A lysine on a loop just past the end of a helix is the landmark of this site on the target, a DUF1882 domain-containing protein from Campylobacterales. More lysines lie around it, along with a helical face of alanine and leucine.

Target sequence: MLKINIFDLEFNCEYFYIHSNSIVEKINFNNRIFYSKYKKIITPLTPILLKQHQNHEIHLALPLIEENRVNYLVIEYGQEDWKAFYALVKNLLKNLNIKLYFSYRDEKMMLLQIFIPKDSVDINIAYKEVENIKYLLNLKLKKSYKIFPNSNLPKNYNIITLPRTKI

Starting minibinder, 76 residues: NPDPYGDDDLRNYPANRGPAPAPTPEDKEALRKFIVELKASIVATRARIAAGEDTPETREDLADSEELLRAARAQL

Folding the sequences together gives this model.
Amino acid sequence: MLKINIFDLEFNCEYFYIHSNSIVEKINFNNRIFYSKYKKIITPLTPILLKQHQNHEIHLALPLIEENRVNYLVIEYGQEDWKAFYALVKNLLKNLNIKLYFSYRDEKMMLLQIFIPKDSVDINIAYKEVENIKYLLNLKLKKSYKIFPNSNLPKNYNIITLPRTKI
Amino acid sequence: NPDPYGDDDLRNYPANRGPAPAPTPEDKEALRKFIVELKASIVATRARIAAGEDTPETREDLADSEELLRAARAQL
């Protein structure tokens, strides 16, 4: 099993996704058609590609769900008031007694990412945990965030942009 | 609405797809309750700092609560 470390994170890296400016795939899921700009590349992710990603020359992603298991829940936010949203998530995680999480920022892409490690948890348990976090966040502030794994997406399109700067 | 992150519809679907809706009266009531909680947290955290627990962690907790209070009031 090939693994790669990116900051505090560990991923299986036998394949990866790369962003394209064109739609590369049409996906039919839950009676809806989705269009993906992420091309799956079935080769191991290399340090050269990671360097290009870090320099914003390319945009890489890795799958979150493998064999119906996940190692992370991921909260993403892409608005200018990200510091308020980050404070909200930290408040929630403290209330849940969750002390271990890793946070990343990409200023060029205006992206905040918060990874909550899970030790290879079953996807259905992860979906339930995500719904609970969504419920609790919505009780406090209405913000336009994303959270993964997402049961409204095909499993193999629960993909996560690789982080660029640790915060 | 263009996506500034380069994501397609697929990654954005269960996220809010556009501007957040305006708060309902029920949303504002929940927000008022959250503001009460934040004010109590700020008072308690300031008391901890004044009593000698002045650490980077307590300072961050205070700053976060103050940022949240500003954000919550702005939505009210």

Every structure and binding outcome here was predicted by computation, and none was measured.

The landmark lysine, K142, began in contact with binder D27 on helix 2 and Q75 on helix 3. Helix 3 also ran along the target helix from A84 to K94, while binder helix 1 reached target Y157 and I159. Each trial was made from, and compared with, the best design so far, the parent sequence.

The S65L variant, set against the parent sequence, was predicted to be a far weaker binder. Binder S65, on helix 3, had made no steady target contact, yet with leucine there the complex could not be modelled reliably. No lost contact explains this, though the larger side chain may have lacked room.

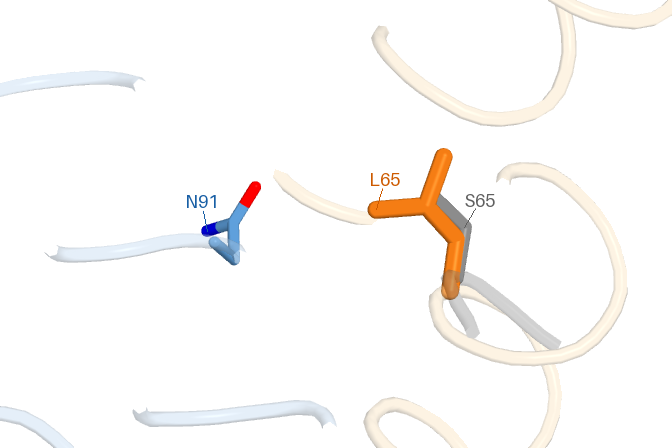
S65L beside target N91, with the old side chain in gray, the new one in orange and the target in blue. Throughout, dashed lines are the polar contacts of just the one model drawn; the text follows the consensus of the predictions, so the two can differ.

The G18R mutant was expected to bind about as well as the parent sequence. This loop glycine had only grazed target S144, whereas the arginine made a backbone hydrogen bond to target Q79. The binder shifted and its Y13 left target R32 and F34, so gain and loss may have cancelled.

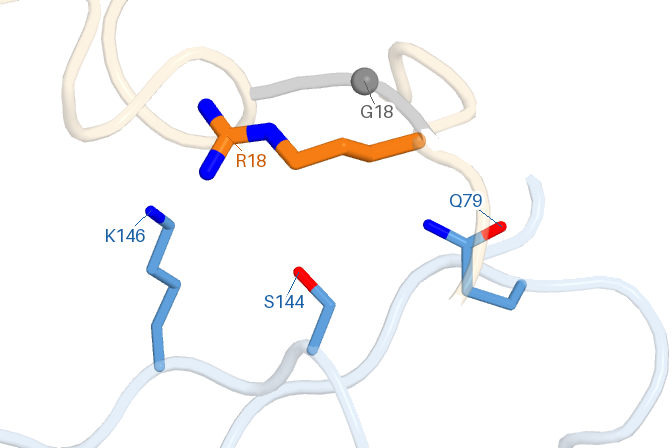
G18R with target Q79, S144 and K146, the old binder overlaid on the new pose.

With D27N, predicted affinity fell steeply. Binder D27 had packed against target K142 and formed a salt bridge with it, and the variant found no convincing placement. Asparagine keeps nearly the same shape without the charge, which suggests that the charge was what mattered.

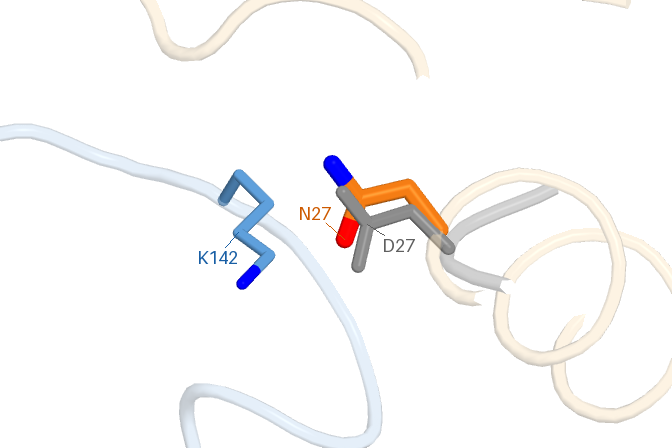
D27N with target K142, the variant overlaid on the earlier pose.

D8L came out as probably indistinguishable from the parent sequence. In helix 1, the aspartate's hydrogen bond to the backbone of target K37 gave way to glancing leucine contacts with target Y35 and S36. Binder Y13 again lost its partners as the pose moved, so these contacts appeared dispensable.

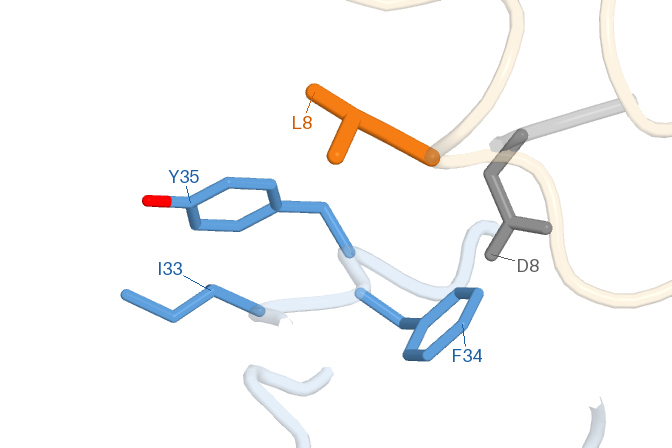
D8L with target I33, F34 and Y35, the old binder overlaid on the new pose.

Following L10D+A30N, binding was predicted to be far worse. Binder L10 had lain against target I27, F34, P154 and Y157, and A30 on helix 2 had brushed target L139. No reliable complex emerged afterwards. Both mutations put polar groups beside hydrophobic surface, and either could have been responsible.

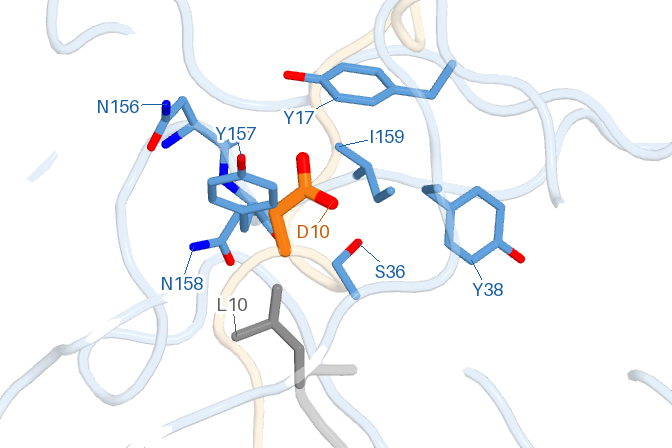
L10D near target Y38, Y157 and I159, the variant overlaid on the earlier pose.

The E67L variant was modelled as a stronger binder and became the parent sequence. The helix 3 glutamate had rested on target A84; after a shift in pose, leucine covered both A84 and K83. A nonpolar side chain plausibly suits an alanine methyl and the hydrocarbon stem of a lysine better than a carboxylate does.

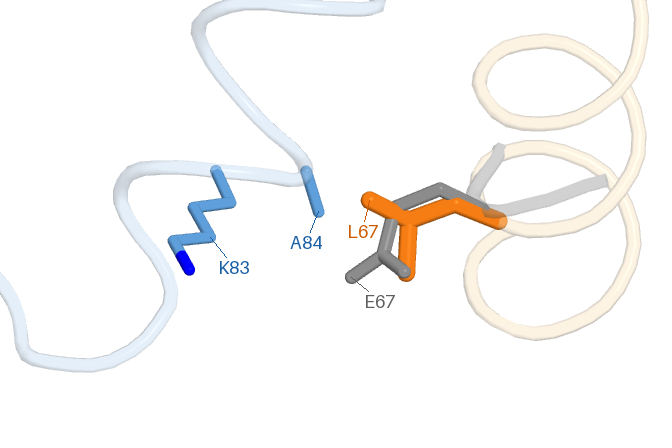
E67L with target K83 and A84.

The N1H mutant was expected to bind much as the parent sequence did. The binder's first residue had no lasting partner as asparagine and settled against target M110 as histidine. A contact at a presumably mobile chain end may be worth little, and the mutation was not kept.

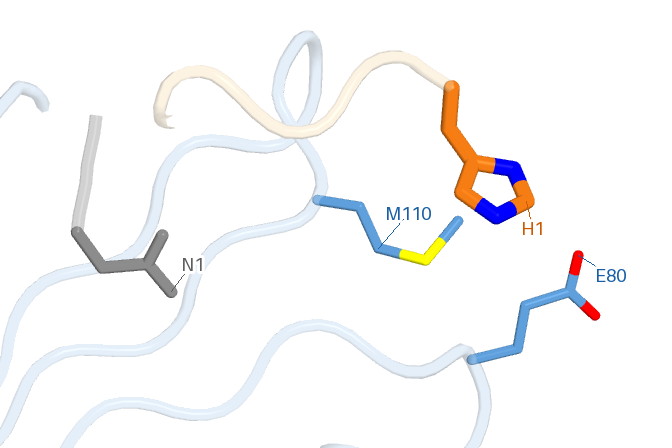
N1H with target E80 and M110, the old binder overlaid on the new pose.

With F34L+Q75L, computed affinity dropped sharply. Binder F34, on helix 2, had spanned target L88, N91, K140 and L141, and the smaller leucine reached only K140. Binder position 75 traded a hydrogen bond to the backbone of target K142 for packing against L141, which binder L31 also picked up. The lost ring, the lost hydrogen bond or both could account for the drop.

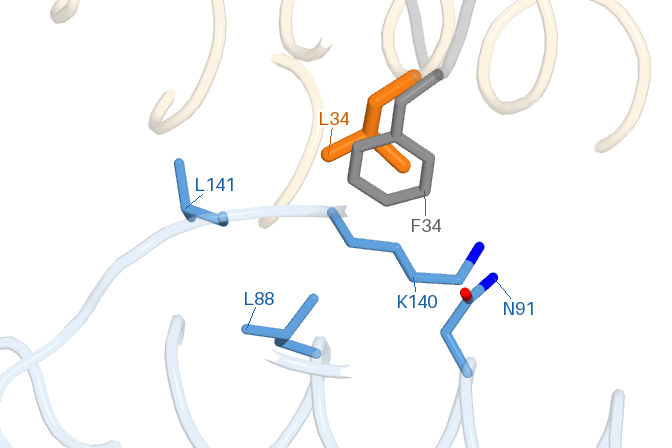
F34L with target L88, N91, K140 and L141.

L31I came out as probably tighter than the parent sequence and was carried forward. Its own contacts do not explain why: this helix 2 leucine had skimmed target L139, K140 and L141, and isoleucine skimmed only the first two. The benefit may have come from reseating the binder, whose loop gained a backbone hydrogen bond from G18 to target S144 and packing from A20 against target K142 and K143.

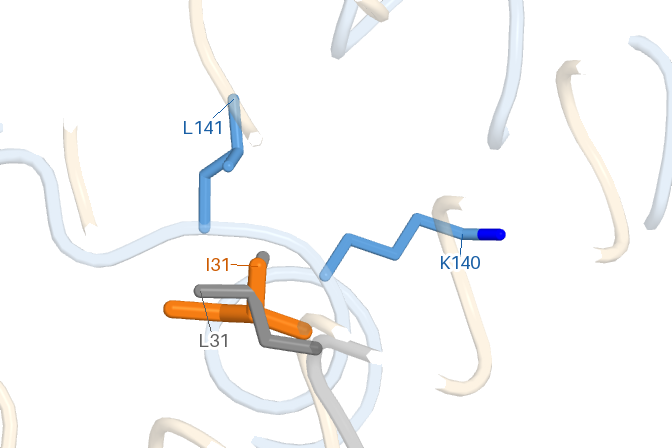
L31I with target K140 and L141.

Following A20Y+D27W, the target was predicted to be bound less well. The tyrosine kept the alanine's contacts and added packing and a hydrogen bond at target S144. The tryptophan lay against target L139 and K142 and bonded to the L139 backbone, but the salt bridge to K142 was gone, as were some contacts of binder G18, A30 and F34. Loss of the charge would fit D27N, although this pair does not isolate it.

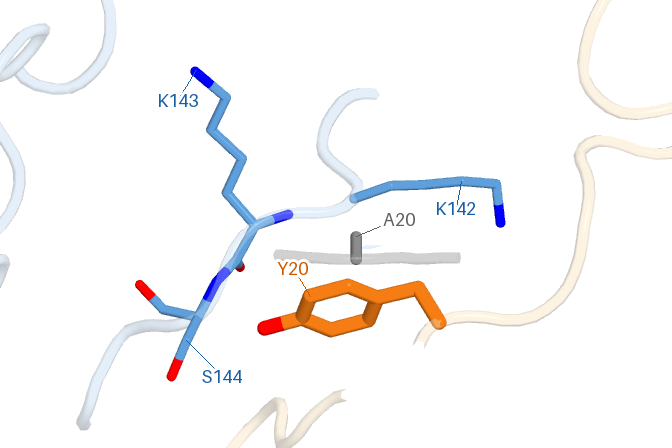
A20Y with target K142, K143 and S144, the old binder overlaid on the new pose.

The D8Q+A15Y variant, set against the parent sequence, was computed to be an equivalent binder and was left behind. Binder position 8 went from faint contacts with target H19 and K37 to packing and a main-chain hydrogen bond with Y35. Loop position 15, previously unengaged, met target G78, L111 and K146. Binder G18 lost its bond to target S144, which may have offset these additions.

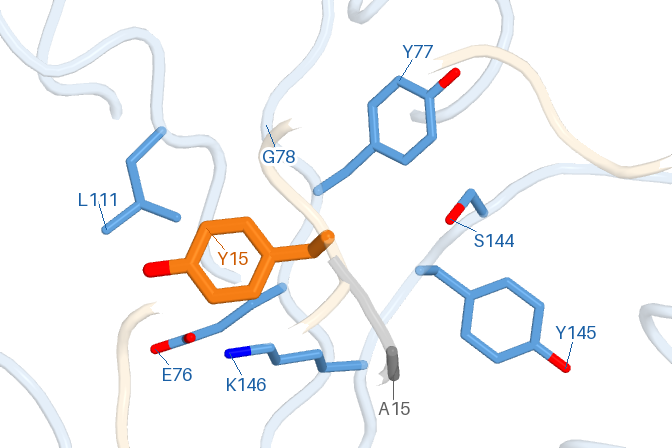
A15Y with target G78, L111 and K146, the old binder overlaid on the new pose.

The P4F+Q75Y mutant was expected to bind less avidly. Binder P4 had no steady partner, and phenylalanine only brushed target I33 and Y35. The tyrosine preserved the glutamine's contact with target L141 and its hydrogen bond to the K142 backbone, but no longer packed against K142. Binder L10, R11 and G18 also lost contacts as the pose moved, so the cost may have been spread widely.

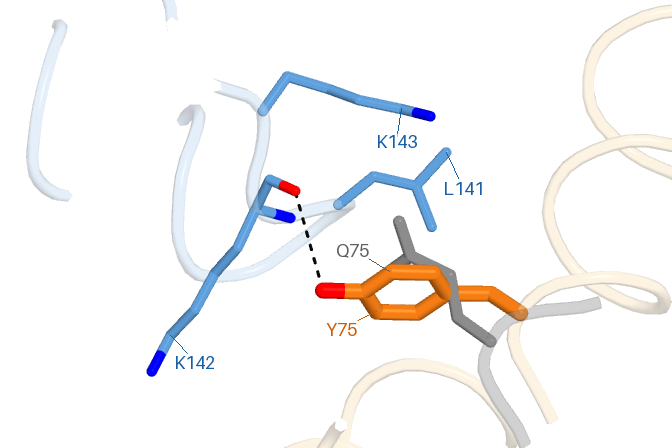
Q75Y with target L141, K142 and K143.

With L10D+L67I, predicted affinity stayed put, and so did the parent sequence. Binder position 10 gave up target F34 and Y157 and found nothing steady, while isoleucine at 67 held target A84 but not K83. L10 thus seemed dispensable here. That casts suspicion on A30N in the earlier pair, though the parent sequence had changed in between.

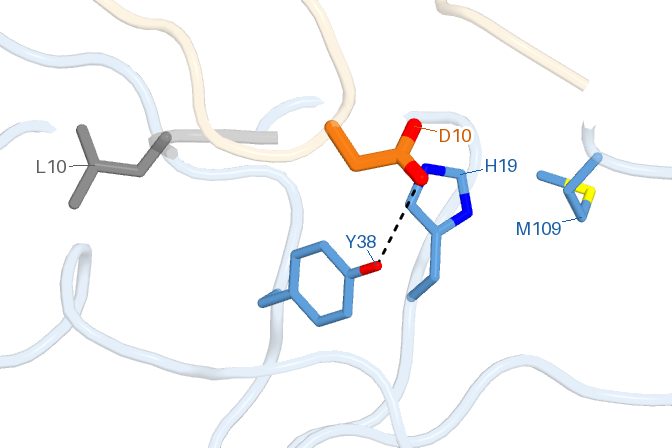
L10D with target H19, Y38 and M109, the old binder overlaid on the new pose.

L68F came out as probably far looser than the parent sequence. The helix 3 leucine had fitted against target A87, L88 and N91, and with phenylalanine no dependable pose was found. Most likely the rigid ring was too large for this close meeting of helices.

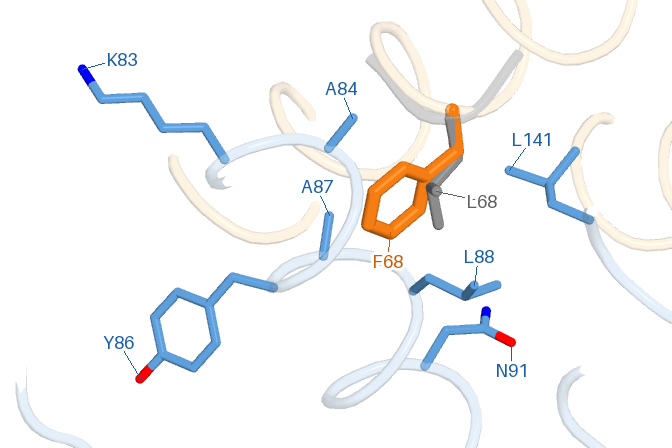
L68F near target A87, L88 and N91, the variant overlaid on the earlier pose.

Following F34Y, modelled binding was worse. The binder's ring still met target L88, K140 and L141 but lost N91, and binder A20, P23 and A30 each lost a contact along the target stretch from L139 to K143. The added hydroxyl may be hard to accommodate in this largely nonpolar spot.

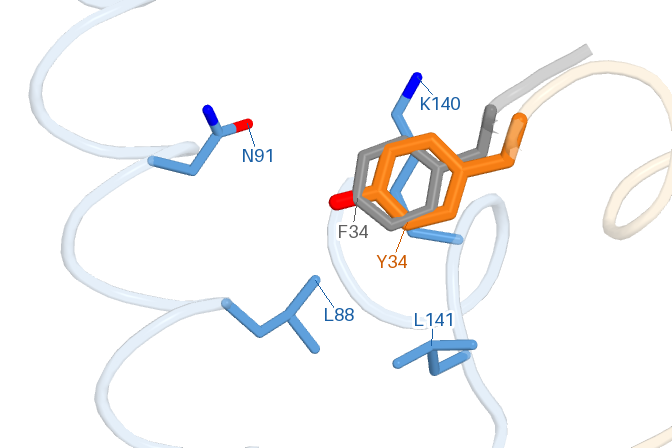
F34Y with target L88, N91, K140 and L141.

The G18R+A20D variant was predicted to be a stronger binder and replaced the parent sequence. Binder position 18 kept its backbone bond to target Q79 and lost the one to S144. Where alanine had simply packed, binder D20 formed a salt bridge with target K143 and a hydrogen bond to the S144 backbone, despite the like charge of target D81 nearby. Binder P21 also settled against target K142 and K143. Since G18R alone had been neutral, the aspartate is the likelier contributor, but that test used an earlier parent sequence.

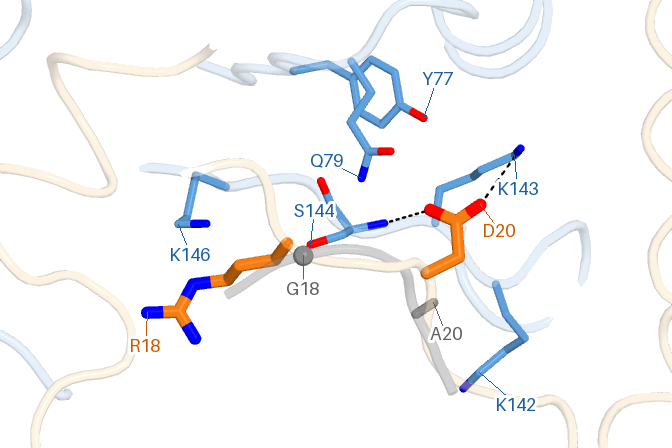
G18R+A20D with target Q79, K142, K143 and S144.

That variant was the best overall. It carried G18R+A20D+L31I+E67L and was predicted to bind far better than the start, with a confidently modelled interface.

Final sequence: NPDPYGDDDLRNYPANRRPDPAPTPEDKEAIRKFIVELKASIVATRARIAAGEDTPETREDLADSELLLRAARAQL

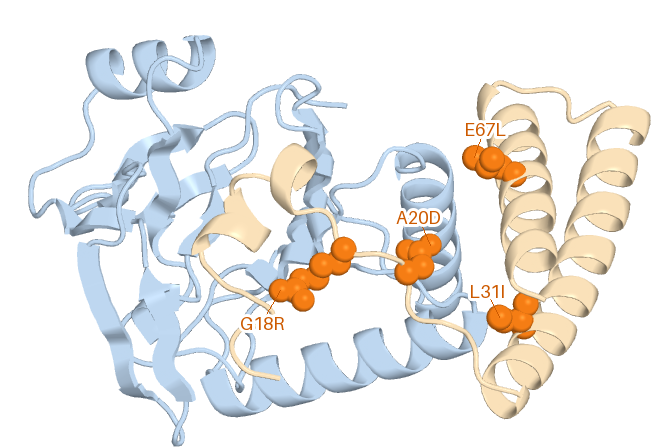
The whole final complex, with the target in pale blue, the binder in pale orange and the side chains that differ from the start as orange spheres.

The predictions favor a binder that meets this target's lysines with acids and its helical face with closely sized hydrophobic groups. The best-supported acid is binder D27 against target K142, followed by D20 against K143. Binder E60, D61 and D64 paired with target K90 and K94, but were never varied. The nonpolar center prefers phenylalanine at binder position 34 and leucine at 68, both against target L88, with leucine or perhaps isoleucine at 67 over target A84. Isoleucine is favored at binder position 31, and glutamine at 75 offers a hydrogen bond to the target backbone.

The models argue against removing the charge at binder position 27, enlarging 65 or 68, or adding a hydroxyl at 34, and less certainly against shrinking 34 or making 30 polar. Extra contacts from the binder's first fifteen residues brought no predicted gain.